# Side-chain edits in a nanobody modelled against a Bacillales autolysin

Target, an autolysin from Bacillales (possibly a single domain): MKIIQKNFQFLESFEPLEKVQNIIVHHTSRAHMTADECHEFHQKERGWSGIGYNYFIEKNGNIIEGRGQHVGAHAYGHNRTSIGICITGDFDIETPTNQQWTSFLWLSSYMMKLYNLQPNQVLGHRELEGVQKSCPGILIDLDEVRSQVMEYITM

Starting binder, a 122-residue nanobody: QVQLVESGGGLVQAGGSLRLSCAASGRTSSILLLGWFRQAPGKERDIVAAILWDKDKIYYADSVKGRFTISRDNAKNTVYLQMNSLKPEDTAVYYCNAAVLRRGTRETYSSWGQGTQVTVSS

The site lay mainly on target loops, around Asp92–Thr95, Gln132–Ser134 and Ile138–Asp141. Binder Leu33, Ile47 and Tyr59 gathered at target Ile138, while binder Phe37, Asn97 and Trp112 met target Ile93. Binder Lys55 and Glu44 formed salt bridges with target Asp141 and Arg30, respectively, and CDR3 made hydrogen bonds to target Ile93, Thr95 and Asn98.

All structures were modelled, and every statement about binding is a prediction from those models, not a measurement. Numbering runs sequentially along each chain rather than by an antibody scheme. Edits always refer to the binder.

## CDR1 and the contacts around target Thr95

The first candidate, with p.Leu32Ile in CDR1 and p.Thr108His in CDR3, was predicted to bind far more weakly than the start. Leu32 had lacked a stable contact, whereas Thr108 had hydrogen-bonded to target Thr95. A bulky imidazole may have disturbed that close approach, but no reliable complex was obtained to show it.

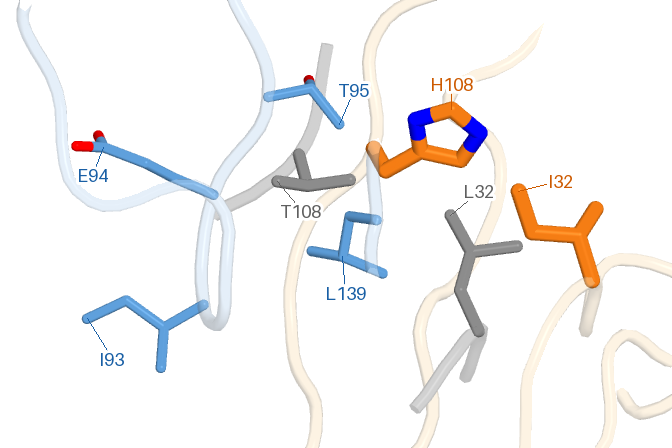
Edits p.Thr108His and p.Leu32Ile near target Ile93, Glu94, Thr95 and Leu139, with old side chains gray, new ones orange and target residues blue. The close-ups each come from a single predicted structure, whose polar contacts are dashed; only those that persist from model to model count as bonds in the text.

Combining p.Ile31Thr and p.Leu33Lys in CDR1 with p.Thr108Ser in CDR3 raised predicted affinity. Lys33 kept the leucine's contacts with target Ile138 and Leu139 and added a hydrogen bond to the backbone of target Asp92. Lysine plausibly suited this spot because it pairs a nonpolar stem with a donor at its tip. Ser108 retained the earlier bonds to target Thr95 and gained packing and a bond to its side chain. Position 31 made no lasting contact either way. No edit could be credited alone, and all three entered the running best.

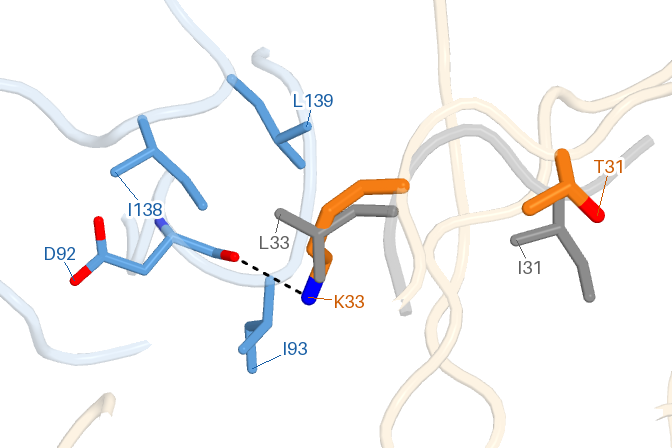
Edits p.Leu33Lys and p.Ile31Thr with target Asp92, Ile93, Ile138 and Leu139.

The CDR3 edits p.Arg106Val, p.Glu107Gln and p.Ser110Trp gave a much poorer predicted binder. Arg106 had lain against target Trp101 and bonded to target Thr95 through its own backbone. Glu107 and Ser110 had bonded to the backbones of target Asn98 and Ile93, respectively. With all three altered, the nanobody could not be placed with confidence.

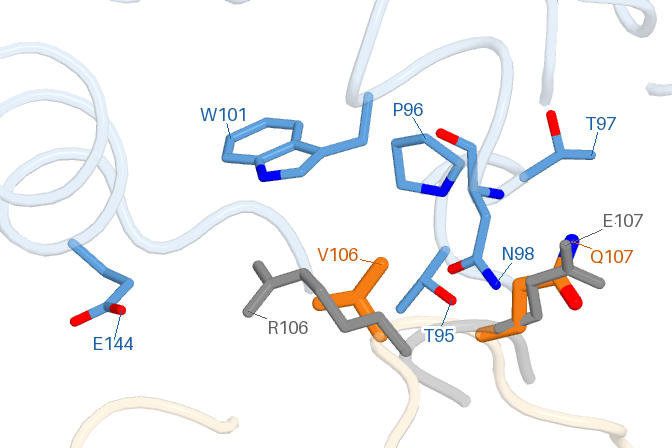
Edits p.Arg106Val and p.Glu107Gln, overlaid on the earlier pose, near target Thr95, Thr97, Asn98 and Trp101.

Predicted affinity fell sharply with p.Leu32Phe, p.Lys57Arg, p.Arg106Gln and p.Glu107Phe. Leu32 had only grazed target Thr95 and Leu139, and Lys57 in CDR2 had no regular partner. Phenylalanine could not reproduce the Glu107 side-chain bond to target Asn98, one possible cause, though the binding mode was too uncertain to tell.

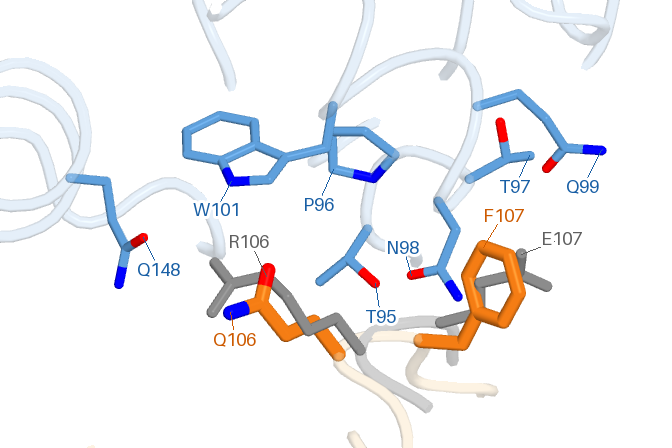
Edits p.Arg106Gln and p.Glu107Phe near target Thr95, Thr97, Asn98 and Trp101.

## CDR2 at target Ile138 and CDR3 at target Ile93

The pair p.Tyr59Trp in CDR2 and p.Thr105Ser in CDR3 was computed to be favorable. Trp59 rested against target Ser134 and Ile138, as tyrosine had, while position 105 lost a faint contact with target Asn98. The larger indole may have covered the patch more fully, but the contacts gained no new partner that would explain the result. Both edits were carried forward.

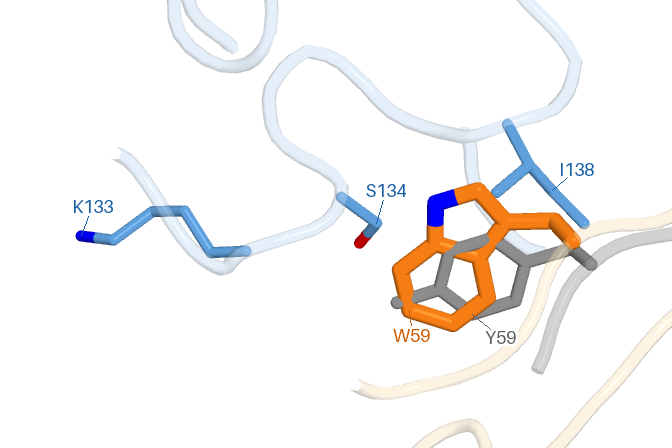
Edit p.Tyr59Trp with target Lys133, Ser134 and Ile138.

A candidate bearing p.Leu52Phe, p.Ser105His and p.Arg106Leu ranked far worse than the updated running best. Leu52 in CDR2 had brushed target Ile138 and Leu139, Ser105 had been free, and Arg106 had bonded to target Thr95 through its backbone. Phenylalanine might have crowded the hydrophobic patch, but no dependable pose emerged.

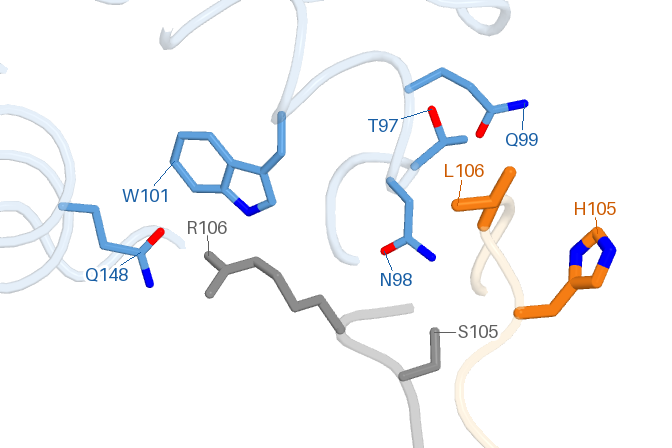
Edits p.Arg106Leu and p.Ser105His, overlaid on the earlier pose, near target Thr97, Asn98 and Trp101.

Together, p.Asp54Gly, p.Asn97His, p.Arg106Lys and p.Ser110Phe were predicted to weaken binding. His97 turned a marginal contact into packing and a hydrogen bond with the backbone of target Ile93. Phe110 met target Glu94, where serine had by then only skimmed target Ile93, and position 54 in CDR2 stayed uninvolved. However, position 106 lost its bond to target Thr95, Lys33 its bond to target Asp92, and Glu44 its salt bridge. The local gains apparently came at the expense of contacts elsewhere.

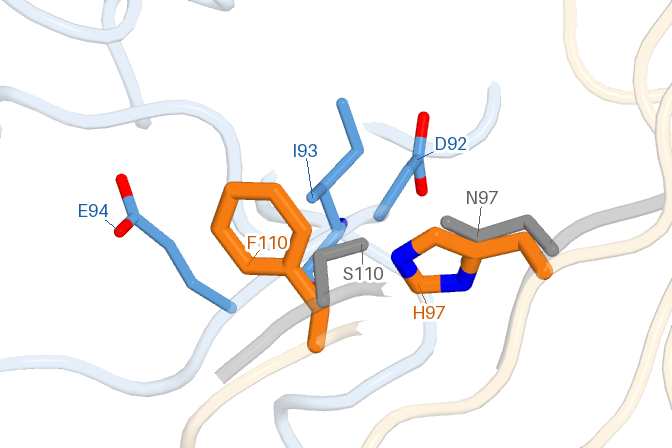
Edits p.Ser110Phe and p.Asn97His with target Asp92, Ile93 and Glu94.

The smaller side chains of p.Leu52Val, p.Ser105Gly and p.Ser110Ala were computed to be strongly unfavorable. Val52 still grazed target Ile138 but no longer reached target Leu139. Gly105 remained free, Ala110 stayed lightly against target Ile93, and the Glu44 salt bridge disappeared. These modest changes did not readily explain so large a drop.

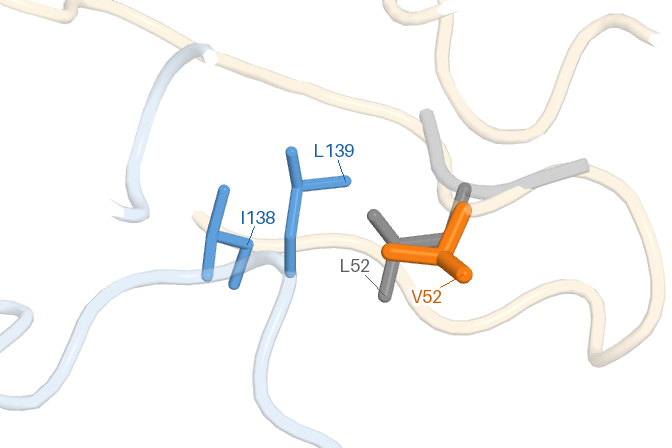
Edit p.Leu52Val with target Ile138 and Leu139.

## Target Asp92, Leu139 and Asn98

With p.Lys33Leu, p.Arg106Gly, p.Ser108Thr and p.Ser110Asp, predicted affinity fell steeply and the model found no convincing arrangement. The reversions at 33 and 108 restored residues that had lacked the extra bonds to target Asp92 and Thr95. The starting design had tolerated both, so the other edits probably contributed. Asp110, for instance, might have been repelled by nearby target Glu94.

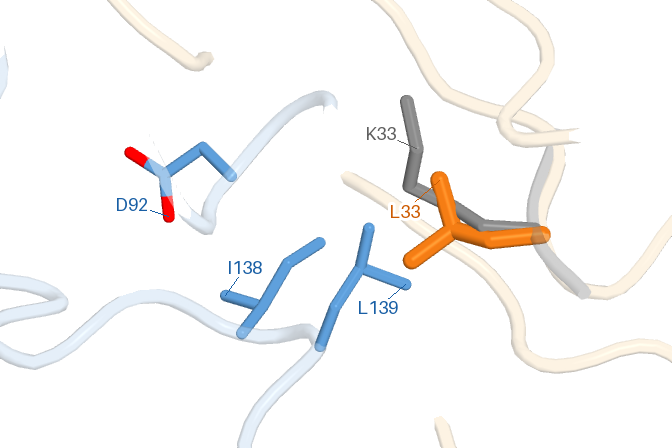
Edit p.Lys33Leu, overlaid on the earlier pose, with target Asp92, Ile138 and Leu139.

The set p.Leu32Val, p.Arg106Gly and p.Ser110Tyr also ranked far worse. Gly106 preserved the backbone bond to target Thr95, showing that it did not require arginine. Tyr110 lay against target Ile93 and Glu94, and Ser108 gained packing with target Thr95. Against this, Val32 lost its slight contacts, Ala99 left target Leu139, and Glu107 let go of target Thr97 and Asn98. Accommodating the tyrosine ring may have displaced other parts of CDR3.

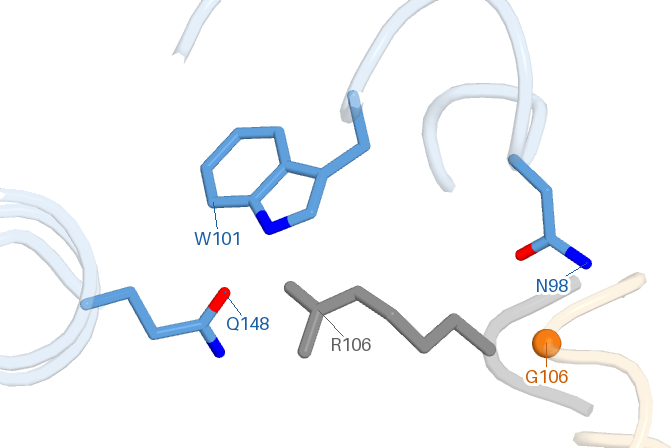
Edit p.Arg106Gly near target Asn98, Trp101 and Gln148.

Introducing p.Lys33Glu, p.Leu52Ile and p.Arg106Ala was predicted to weaken binding greatly. Glutamate could not donate the lysine's hydrogen bond to the target Asp92 backbone, and it would bring negative charge to an acidic, partly hydrophobic spot. This was a reasonable explanation, but the pose was unresolved and the other edits could not be excluded.

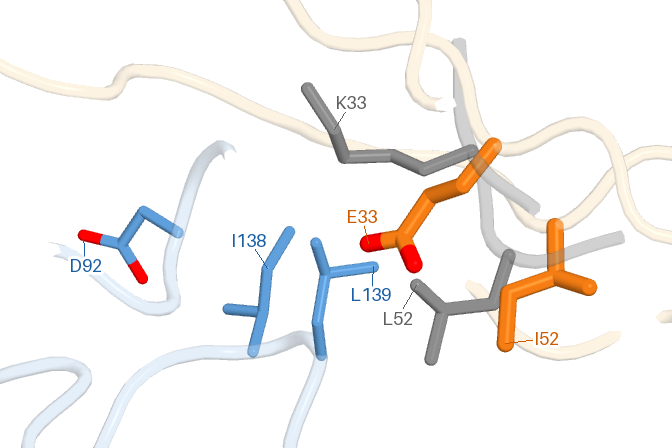
Edits p.Lys33Glu and p.Leu52Ile, overlaid on the earlier pose, with target Asp92, Ile138 and Leu139.

A far poorer predicted binder resulted from p.Leu32Val, p.Leu52Asn, p.Arg106His and p.Ser110Lys. Both leucines had lightly touched target Leu139, and a polar asparagine may have matched that surface badly. Lys110 put a long, charged side chain where serine had sat beside target Ile93. No trustworthy complex was available to separate these effects.

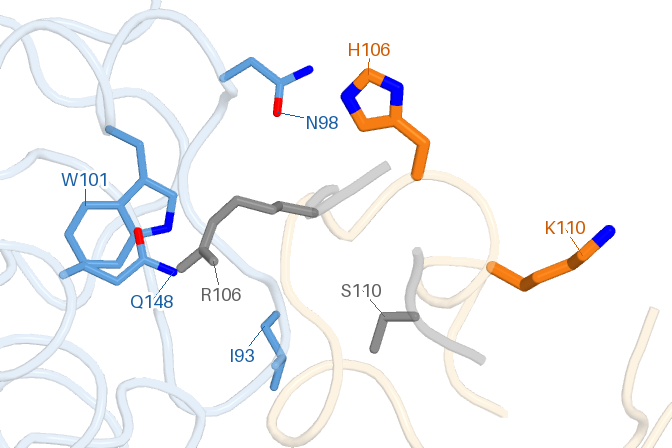
Edits p.Arg106His and p.Ser110Lys, overlaid on the earlier pose, near target Ile93, Asn98 and Trp101.

The combination of p.Asp54His, p.Asn97Leu, p.Ala99Val and p.Arg106Tyr was computed to be highly unfavorable. In CDR3, Asn97 had skirted target Asp92 and Ile93, Ala99 had contacted target Leu139, and Arg106 had bonded to target Thr95. Asp54 had no consistent partner. The new contacts could not be modelled reliably, leaving the cause unassigned.

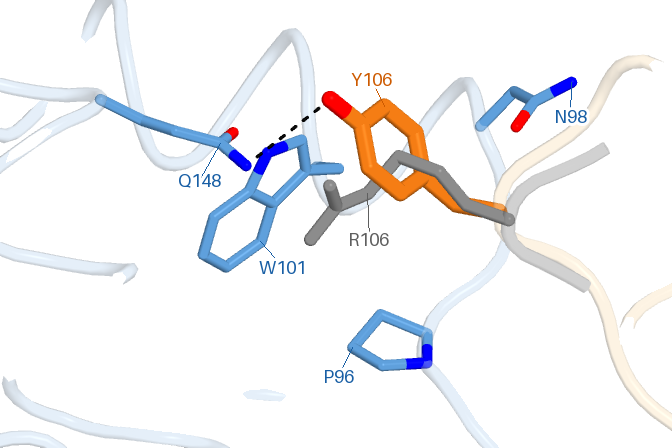
Edit p.Arg106Tyr near target Pro96, Asn98 and Trp101.

Edits p.Leu52Gly, p.Ser105Gly, p.Glu107Leu and p.Ser110Pro ranked far below the running best, with no well-defined pose. They removed the side chain near target Ile138 and Leu139 and the carboxylate that had bonded to target Asn98. Glycine and proline could also have changed the shapes of the loops.

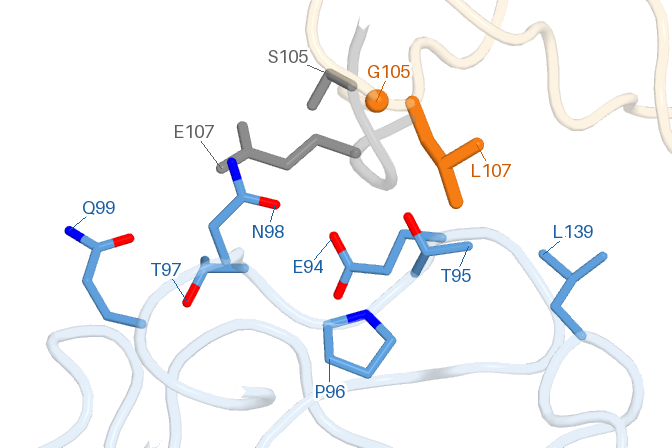
Edits p.Glu107Leu and p.Ser105Gly, overlaid on the earlier pose, near target Thr95, Thr97 and Asn98.

For p.Ala50Ser, p.Ala99Thr, p.Glu107Trp and p.Ser110Arg, predicted affinity dropped markedly. Hydroxyl groups arrived where Ala50 in CDR2 had brushed target Ile138 and Ala99 had met target Leu139. Large side chains also replaced those beside target Asn98 and Ile93. Either misplaced polarity or crowding could have been responsible, as the complex remained uncertain.

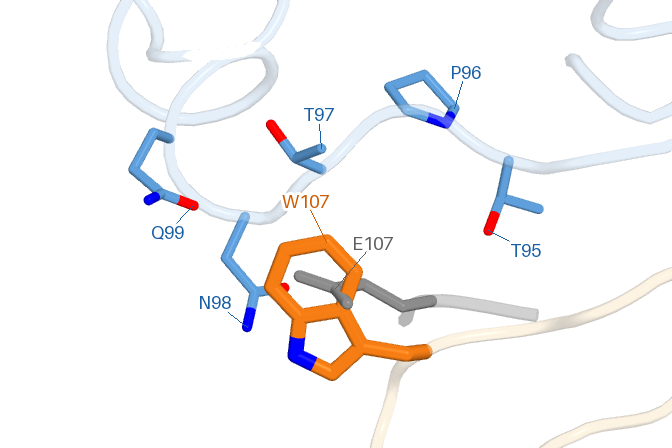
Edit p.Glu107Trp, overlaid on the earlier pose, near target Thr95, Thr97 and Asn98.

The CDR3 edits p.Ala99Val, p.Val100Ser, p.Ser105Thr and p.Arg106Asp were predicted to strengthen binding. Val99 kept target Leu139 and also reached target Ile93, bridging the two hydrophobic residues. Asp106 gave up the backbone bond to target Thr95 but packed against and hydrogen-bonded to target Asn98. Positions 100 and 105 made no persistent contact.

Elsewhere, Lys57 gained a salt bridge to target Asp143 and Ser108 sat against target Thr95, while Glu107 lost its contacts and Glu44 its salt bridge. Asp106 thus seemed to take over from Glu107 at target Asn98. Val99 had also appeared in a much poorer candidate, so the gain was attributable only to the combination, which was retained.

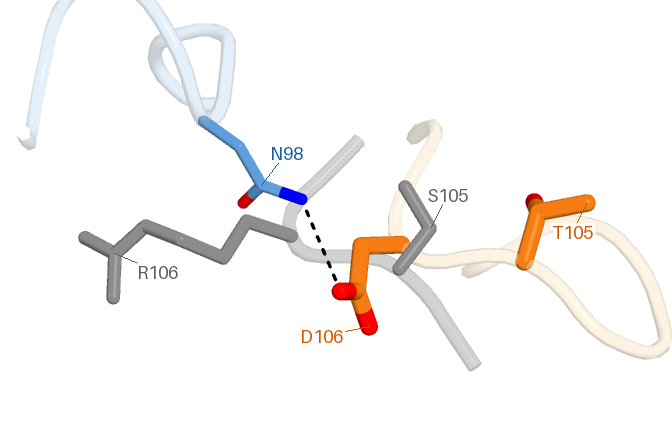
Edits p.Arg106Asp and p.Ser105Thr at target Asn98, with the old binder overlaid on the new pose.

## The complete interface

This last candidate was the best overall. It ranked far better than the start, with a moderately confident predicted interface. It carried p.Ile31Thr, p.Leu33Lys, p.Tyr59Trp, p.Ala99Val, p.Val100Ser, p.Arg106Asp and p.Thr108Ser, position 105 having returned to threonine.

Final binder: QVQLVESGGGLVQAGGSLRLSCAASGRTSSTLKLGWFRQAPGKERDIVAAILWDKDKIWYADSVKGRFTISRDNAKNTVYLQMNSLKPEDTAVYYCNAVSLRRGTDESYSSWGQGTQVTVSS

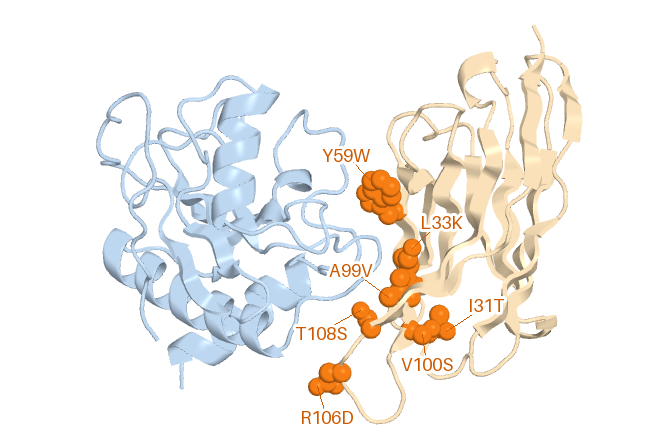
The final complex, with the target pale blue, the binder pale orange and side chains that differ from the start as orange spheres.

The predictions favored nonpolar cover for target Ile93, Ile138 and Leu139, supplied by binder Phe37, Ile47, Leu52, Trp59, Val99 and Trp112. Position 33 appeared to suit a long side chain able both to join that cover and to donate a hydrogen bond to the target Asp92 backbone.

Around this core, the favored design placed Lys55 and Lys57 against the acidic patch of target Asp141 and Asp143. It used small hydroxyl residues at 108 and 110 to bond to target Thr95 and the Ile93 backbone, and a short carboxylate at 106 to engage target Asn98.

The predictions disfavored candidates with glutamate at 33, histidine at 108, or any tested replacement of Leu32, Leu52, Glu107 or Ser110. At 106, only aspartate appeared in an improved candidate. Because edits always came in groups, these cautions apply most firmly to the combinations tested. New contacts from bulky residues at 110 did not raise predicted affinity when established hydrogen bonds were lost alongside them.